The target is Mini-ribonuclease 3 from a Clostridiales bacterium.

Target sequence: MYSPLVWAYIGDAVYELRVRERLIEKSYAKPHTLHLRSIKLVNAKKQARILEGLEETLTEEEKTIARRARNTKNFHVPKGTSVAEYAKSTALEAVLGYHHINGNEKRKEEILEKIIILIEQNN

Starting nanobody sequence: EVQLVESGGGLVQPGGSLRLSCTTSTSLSSLYYMGWYRQAPGKQRELVASINIEGNTNYADSMKGRFTISRDNARNTVFLEMNNLTTEDTAVYYCNAVRFLELFESDEYWGQGTQVTVSS

Backbone model:
């Protein structure tokens, strides 16, 4: 069984991949422009807001995973991000990584779909 | 609402030591995170040291070996021991806390700050 931080490590890539896929679906922008757009959607502050919007969507198992990831690490917080925001971003990534590693593809895709909806509602 | 009250600041000579205290109006075990930050005139606020709910500590690189964060849960107090102070440590020092109210709903609290002045 992997630690919550290993799940978050994987979940970071899962989240970013889905965001990048969505961006190319919506436009023919060049890679530099796509990169600039993606960093606005994949940063810890944005991820924290997304996690807050997922609270009613998450199962009790997923909330337990999120809580463990939130509580596991005390590390330097990126500039412009609060402690709470960084903790929540790690929690979101851990839920995604958990499902990815365990092959729970249907549930992973359900959560990612809700994430995309939340991203696009907040433009 | 959680109230944070700092004390222990003052004037000290270079090479000296100070101990800052931050007393909270709630149990420390209900706080996810407590940190000491500082802000010198004309500079941005910066982390000095932090301690999380599990007791893990973290220090800014320039503070390692000179500063120590600790807590006393019985007194609802977090301490910052500052040793070998220099004029570069002159700043207002702020206590900060984060509490989670629900799974992911959180509040952040700041003290009013305590002045530390290091001068000969």
């Amino acid at each position: 069984m992997y630690s919550p931080l290993v799940w978050a490590y994987i979940g970071d890539a899962v989240y970013e991949l889905r965001v990048r896929e969505r961006l190319i679906e919506k436009s023919y922008a060049k890679p530099h422009t796509l990169h600039l757009r993606s960093i606005k959607l994949v940063n810890a502050k944005k991820q924290a807001r997304i996690l807050e919007g997922l609270e009613e969507t998450l199962t009790e198992e997923e909330k337990t995973i999120a809580r463990r990831a939130r509580n596991t690490k005390n590390f330097h917080v990126p500039k412009g991000t609060s402690v709470a925001e960084y903790a929540k971003s790690t929690a979101l990534e851990a839920v995604l990584g958990y499902h990815h590693i365990n092959g729970n593809e249907k549930r992973k895709e359900e959560i990612l779909e809700k994430i995309i909806i939340l991203i696009e509602q907040n433009n | 609402e959680v109230q944070l009250v700092e004390s222990g600041g003052g004037l000290v000579q270079p090479g000296g030591s100070l101990r800052l205290s931050c007393t909270t109006s709630t149990s420390l075990s209900s706080l996810y995170y407590m940190g000491w930050y500082r802000q010198a005139p004309g500079k941005q606020r910066e982390l000095v040291a932090s301690i999380n709910i599990e007791g893990n500590t973290n220090y800014a690189d320039s503070m390692k070996g000179r500063f120590t964060i600790s807590r006393d849960n019985a007194r609802n107090t977090v301490f910052l021991e500052m040793n070998n102070l220099t004029t570069e440590d002159t700043a207002v020092y702020y206590c900060n806390a984060v509490r989670f109210l629900e799974l992911f709903e959180s509040d952040e609290y700041w003290g009013q700050g305590t002045q530390v002045t290091v001068s000969s």

All structures and binding outcomes here are computational predictions, and none has been measured.

## Variant 1: positions 33, 100 and 106

The binder, numbered sequentially like the target, receives p.Tyr33Leu, p.Phe100Trp and p.Ser106Met. Tyr33 rests on target Val83, Phe100 lies against target Arg70, Ala84, Ala87 and Lys88, and Ser106 grazes target Ala84 and Lys88.

The variant's predicted grip loosens, so the starting design stays. No reliable pose emerges, though two larger side chains may crowd the helix around target Ala84.

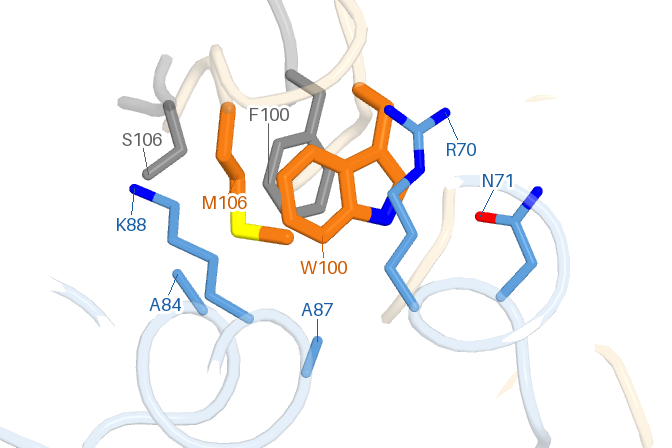
Binder p.Phe100Trp and p.Ser106Met near target Arg70, Ala84 and Lys88, with old side chains gray, new ones orange and target residues blue. These views use one predicted model apiece and draw its polar contacts as dashes; a bond that most other predictions lack is treated as absent in the text.

## Variant 2: positions 50 and 104

Here p.Ser50Tyr changes a CDR2 residue without lasting contacts, and p.Phe104Tyr changes a CDR3 residue that touches target Leu51 and Ala66 and hydrogen-bonds through its backbone to target Lys88.

With both in place, predicted binding is weaker than for the starting design, and they are dropped. The pose is uncertain, but an added hydroxyl could be costly beside nonpolar target residues.

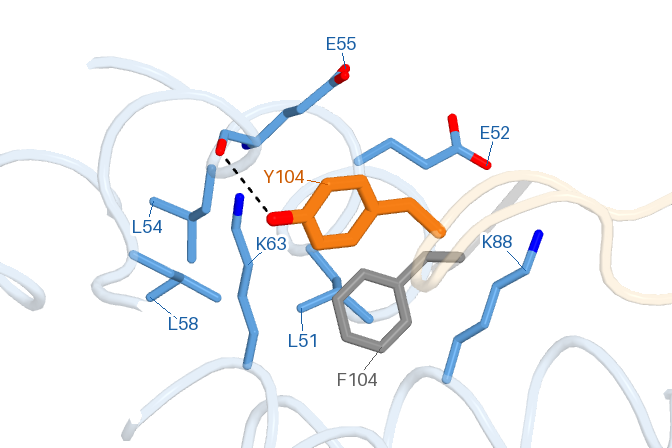
Binder p.Phe104Tyr near target Leu51, Glu55 and Lys88.

## Variant 3: positions 52, 59 and 106

The mutations are p.Asn52Thr, p.Tyr59Trp and p.Ser106Leu. The old residues only brush the target: Asn52 at Lys73 and Asn74, Tyr59 at His76, and Ser106 at Ala84 and Lys88.

This binder is a much weaker predicted hit than the starting design and is discarded. Without a dependable pose, the contacts cannot explain the drop.

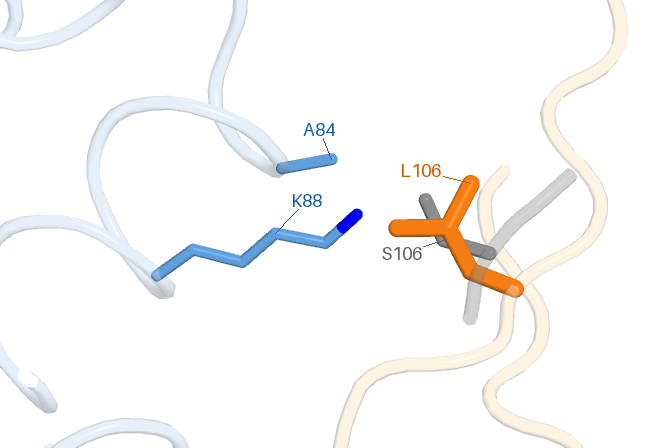
Binder p.Ser106Leu near target Ala84 and Lys88.

## Variant 4: positions 57 and 106

This variant pairs p.Thr57Ile in CDR2 with p.Ser106Ala in CDR3. Thr57 lightly touches target Asn74, while Ser106 skims target Ala84 and Lys88.

On evaluation, it is predicted to bind more strongly and becomes the best design so far. Ile57 makes no lasting contact and Ala106 only grazes target Ala84, so no new interaction explains the gain. A small nonpolar residue may simply suit position 106.

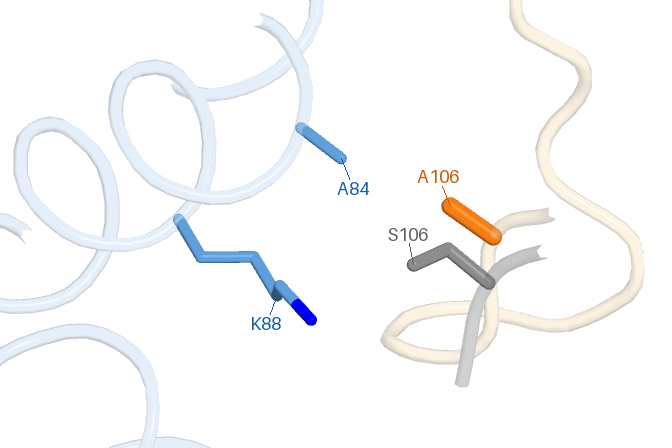
Binder p.Ser106Ala near target Ala84 and Lys88.

## Variant 5: positions 54, 58 and 98

Next come p.Glu54Val, p.Asn58His and p.Val98Leu. In CDR2, Glu54 brushes target Asn71, and Asn58 brushes target Phe75 and His76. In CDR3, Val98 sits against target Val83.

The modelled grip loosens relative to variant 4, which stays. The binder cannot be placed reliably, leaving the cause open.

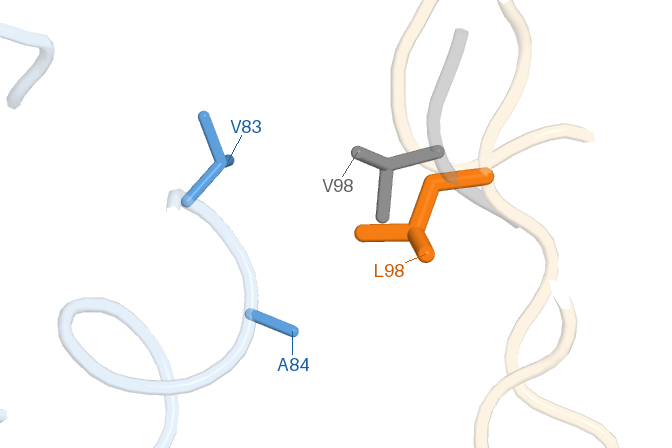
Binder p.Val98Leu near target Val83 and Ala84.

## Variant 6: positions 30 and 106

Here p.Ser30Arg alters a CDR1 residue with no stable contact, and p.Ala106Ser reverts the alanine that grazes target Ala84.

With these in place, computed binding is weaker than for variant 4, and neither is kept. Arg30 finds no partner, and Ser106 regains its faint touch on target Lys88. This fits a preference for alanine at 106, although the added charge could also be responsible.

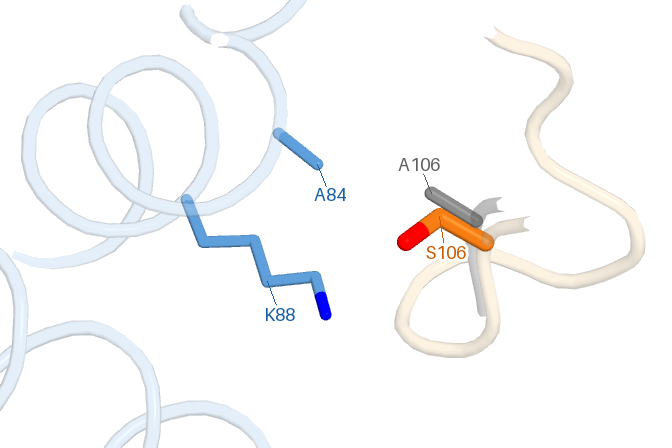
Binder p.Ala106Ser near target Ala84 and Lys88.

## Variant 7: positions 32 and 102

The mutations are p.Tyr32Trp in CDR1 and p.Glu102Gly in CDR3. Tyr32 hydrogen-bonds to the backbone of target Arg70 and lies on target Val83 and Ala87. The Glu102 backbone also bonds to that arginine.

This binder is a much stronger predicted hit than variant 4, and both mutations carry forward. Trp32 covers target Arg70, Val83, Ala84 and Ala87 and hydrogen-bonds to target Asn71, whose backbone gains a bond from binder Asn52. Gly102 only skims target Arg70, and binder Val98 leaves target Val83. The indole's broad face and NH donor plausibly drive the gain, though removing the glutamate may contribute.

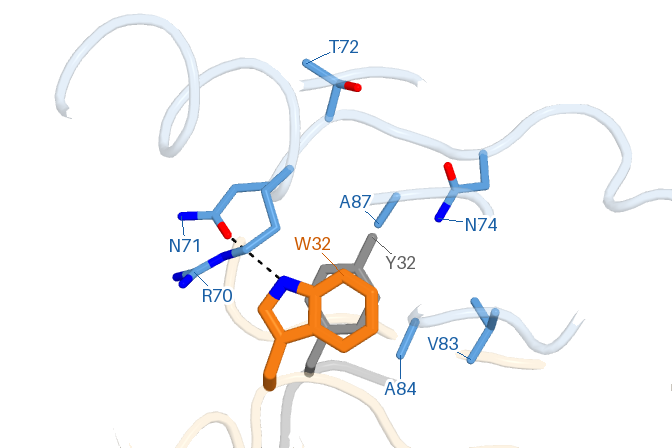
Binder p.Tyr32Trp near target Arg70, Asn71, Val83, Ala84 and Ala87.

## Variant 8: positions 32, 33 and 103

This variant combines p.Trp32Val, p.Tyr33Ile and p.Leu103Gln. Trp32 spans the target from Arg70 to Ala87, and Tyr33 touches target Val83. Leu103 lies along target Lys63 and Arg67, its backbone bonded to target Arg70.

Once evaluated, it is expected to bind far more weakly than variant 7 and is set aside. No trustworthy pose results, but losing two rings and a leucine probably removes much of the nonpolar contact.

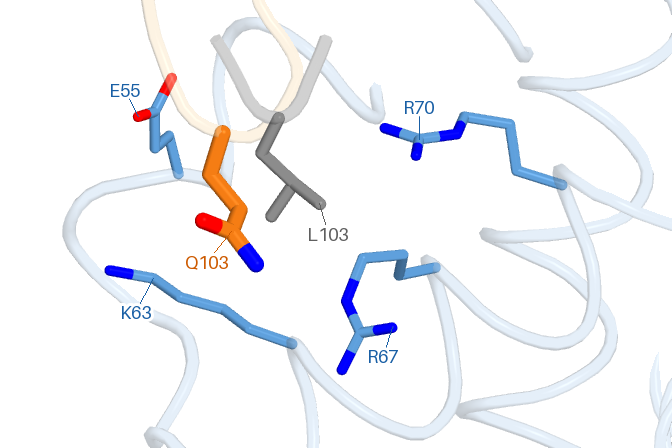
Binder p.Leu103Gln near target Glu55, Lys63, Arg67 and Arg70.

## Variant 9: positions 57, 102 and 104

The mutations are p.Ile57Leu, p.Gly102Thr and p.Phe104Ala. Ile57 grazes target Lys73, and Gly102 grazes target Arg70. Phe104 contacts target Leu51, Glu52, Glu55, Leu58, Ala66 and Lys88.

The predicted grip tightens relative to variant 7, making this the best design so far. Target Glu55 now hydrogen-bonds with Thr102 and the backbones of Leu103 and Ala104. The Thr102 backbone bonds to target Arg70, the Leu57 backbone to target Lys73, and Trp32 to the backbone of target Arg70.

Ala104 still touches target Leu51, Glu52 and Glu55 and keeps the backbone bond to target Lys88. Removing the ring may let the loop settle around the carboxylate, but no mutation is tested alone.

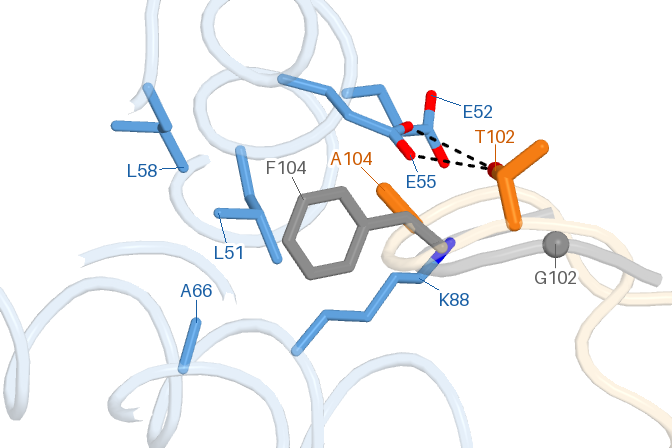
Binder p.Phe104Ala and p.Gly102Thr near target Leu51, Glu52, Glu55 and Lys88.

## Variant 10: positions 57 and 103

Here p.Leu57Arg accompanies p.Leu103Ser. The Leu57 backbone bonds to target Lys73, while Leu103 nestles among target Glu55, Lys63, Ala66 and Arg67.

With both in place, predicted binding is far weaker than for variant 9, which stays. Arg57 has no lasting contact, and Ser103 retains only its backbone bond to target Glu55. Binder Trp32 and Phe100 also lose target Ala84. Serine is probably too short and polar to cover the aliphatic stems of the charged target residues, though Arg57 may share the blame.

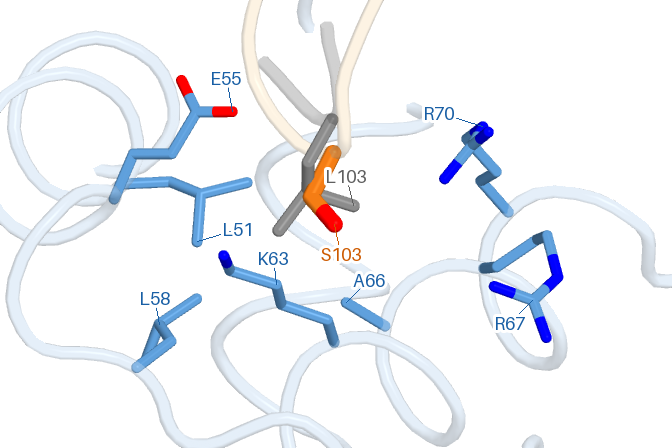
Binder p.Leu103Ser near target Glu55, Lys63, Ala66 and Arg67.

## Variant 11: positions 32 and 33

CDR1 receives p.Trp32Asp and p.Tyr33Val. Both old rings touch target Val83, and Trp32 also engages target Arg70, Asn71, Ala84 and Ala87.

This binder is a weaker predicted hit than variant 9 and is dropped. Val33 still reaches target Val83, but Asp32 holds no contact, probably because a short carboxylate suits this largely nonpolar patch poorly. New framework contacts, from Tyr37 to target Ser82 and Val83 and from Arg45 to target Gly80, suggest a shifted pose.

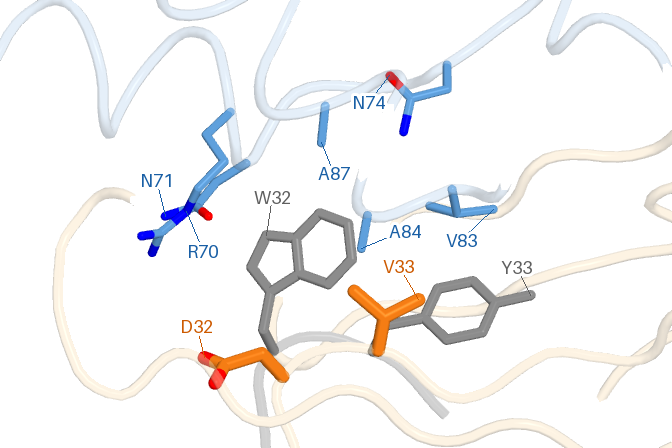
Binder p.Trp32Asp and p.Tyr33Val near target Arg70, Asn71 and Val83.

## Variant 12: positions 50 and 103

The mutations are p.Ser50Arg and p.Leu103His. Ser50 has no regular partner, whereas Leu103 lies against target Glu55, Lys63, Ala66 and Arg67.

Evaluation predicts much weaker binding than for variant 9, so neither is retained. The pose is unresolved. A polar ring may fit the leucine's site badly, and arginine may be unwelcome near a target surface rich in basic residues.

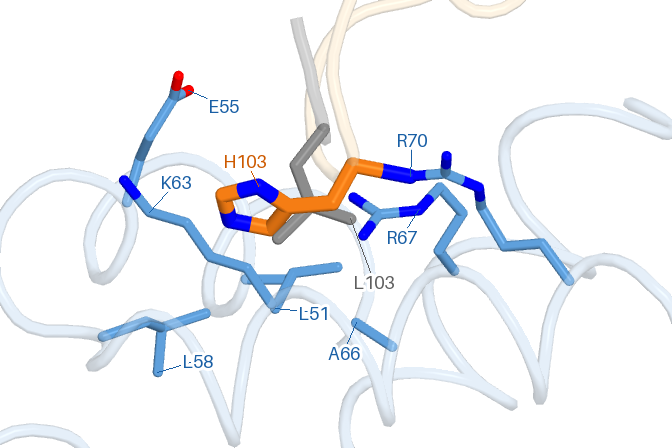
Binder p.Leu103His near target Glu55, Lys63, Ala66 and Arg67.

## Variant 13: positions 50, 57 and 58

CDR2 receives p.Ser50Tyr, p.Leu57Val and p.Asn58Asp. Ser50 lacks stable contacts, the Leu57 backbone bonds to target Lys73, and Asn58 brushes target Asn74 and Phe75.

The computed grip loosens, and variant 9 stays. Yet Tyr50 engages target Asn74 and Phe75, Asp58 meets target Lys73 and Phe75, and Val57 keeps the backbone bond. Meanwhile, binder Trp32 loses its bond to target Arg70, and Phe100 loses target Ala84. Extra contact with this target loop may come at the expense of the fit on the helices.

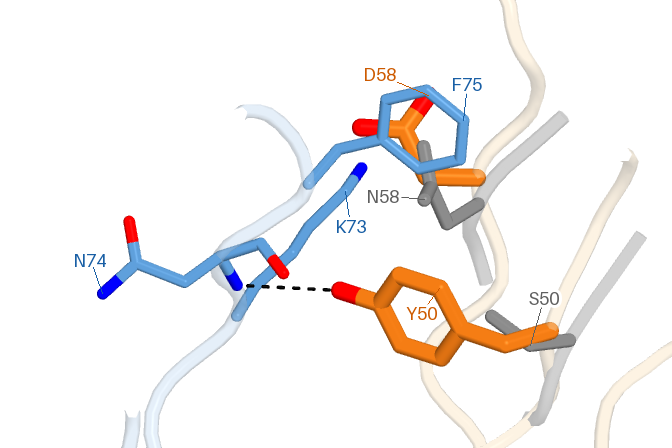
Binder p.Asn58Asp and p.Ser50Tyr near target Lys73, Asn74 and Phe75.

## Variant 14: positions 33 and 100

This variant pairs p.Tyr33Ala with p.Phe100Leu. Tyr33 leans on target Val83, and Phe100 on target Arg70, Ala84 and Lys88.

With these in place, modelled binding is weaker than for variant 9, and both are discarded. Ala33 loses contact and Leu100 reaches only target Arg70, which loses its hydrogen bonds with binder Trp32 and Thr102. The smaller side chains probably support the neighbouring loops less well.

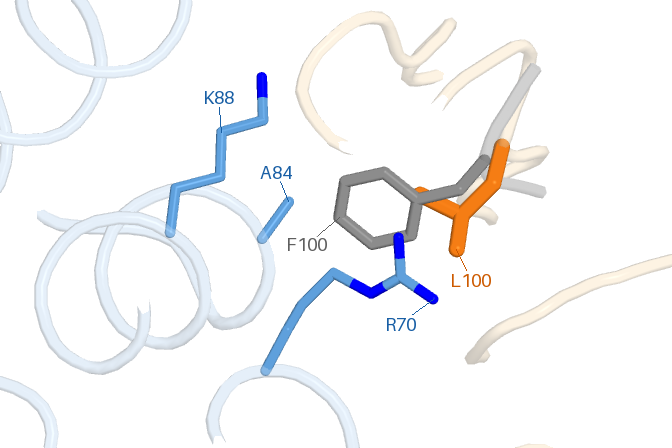
Binder p.Phe100Leu near target Arg70, Ala84 and Lys88.

## Variant 15: positions 56 and 104

The mutations are p.Asn56Asp and p.Ala104Tyr. Asn56 rests against target Lys73, and Ala104 against target Leu51, Glu52 and Glu55.

This binder is a weaker predicted hit than variant 9, which stays. Both new residues keep those neighbours, but target Glu55 loses its hydrogen bonds to binder residues 102 to 104. The bulky ring likely displaces the loop, consistent with the result for variant 9.

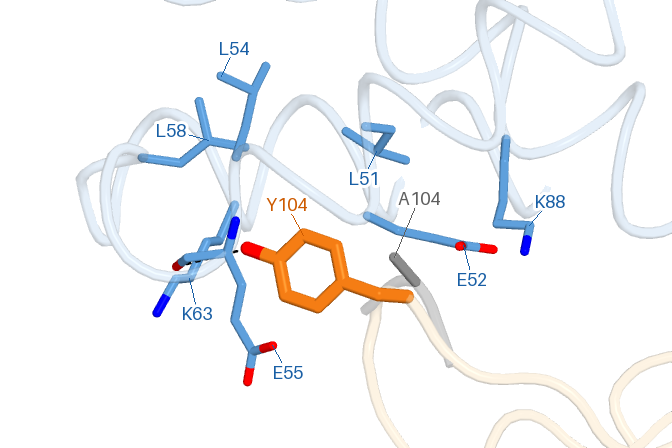
Binder p.Ala104Tyr near target Leu51, Glu52, Glu55 and Lys88.

## Variant 16: positions 32 and 57

Here p.Trp32Tyr joins p.Leu57Thr. Trp32 contacts target Arg70, Asn71, Val83, Ala84 and Ala87, and the Leu57 backbone bonds to target Lys73.

Evaluated against variant 9, it is predicted to bind more weakly and is not kept. Tyr32 misses target Asn71 and Ala84, and Thr57 only grazes target Lys73 and Phe75. Either loss could explain the decline, which comes despite new contacts from binder Phe100 and Leu103.

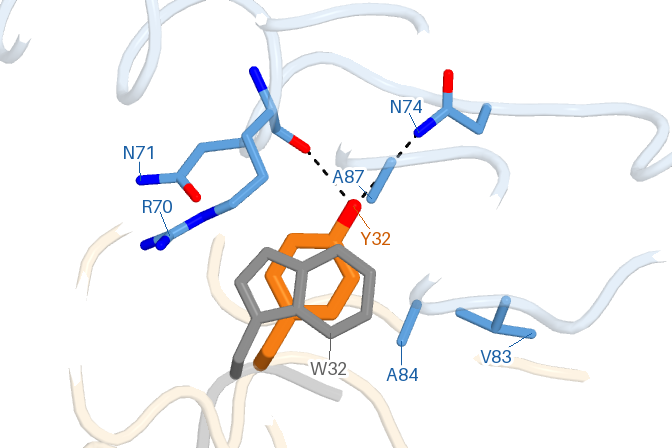
Binder p.Trp32Tyr near target Arg70, Asn71, Val83 and Ala84.

## The resulting design

Variant 9 is the best overall, carrying p.Tyr32Trp, p.Thr57Leu, p.Glu102Thr, p.Phe104Ala and p.Ser106Ala relative to the start. It is predicted to bind far more strongly than the starting nanobody, through a confidently modelled interface.

Final sequence: EVQLVESGGGLVQPGGSLRLSCTTSTSLSSLWYMGWYRQAPGKQRELVASINIEGNLNYADSMKGRFTISRDNARNTVFLEMNNLTTEDTAVYYCNAVRFLTLAEADEYWGQGTQVTVSS

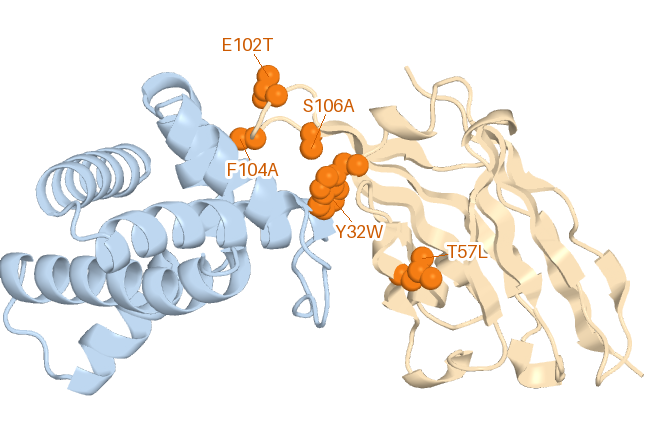
The whole final complex, with the target pale blue, the binder pale orange and side chains that differ from the start as orange spheres.

## What the predictions favor

Every variant changes several residues, so preferences at single positions are inferences. The predictions favor aromatic binder residues over target Arg70 and the helix from Val83 to Lys88: tryptophan at 32, which also bonds to target Asn71, supported by Tyr33 and Phe100.

In CDR3, they favor a small hydrogen-bonding residue such as threonine at 102, leucine at 103 against target Lys63, Ala66 and Arg67, and alanine at 104, where it appears to let the backbone reach target Glu55. Alanine also seems to suit 106. In CDR2, the favored design holds target Asn71 and Lys73 through Asn52 and the Leu57 backbone.

The predictions argue against polar residues at 103, smaller side chains at 32, 33 or 100, tyrosine at 104, and bulk at 50 or 106. They also give no reason to pursue contacts around target Phe75 at the cost of those made by binder Trp32 and Phe100.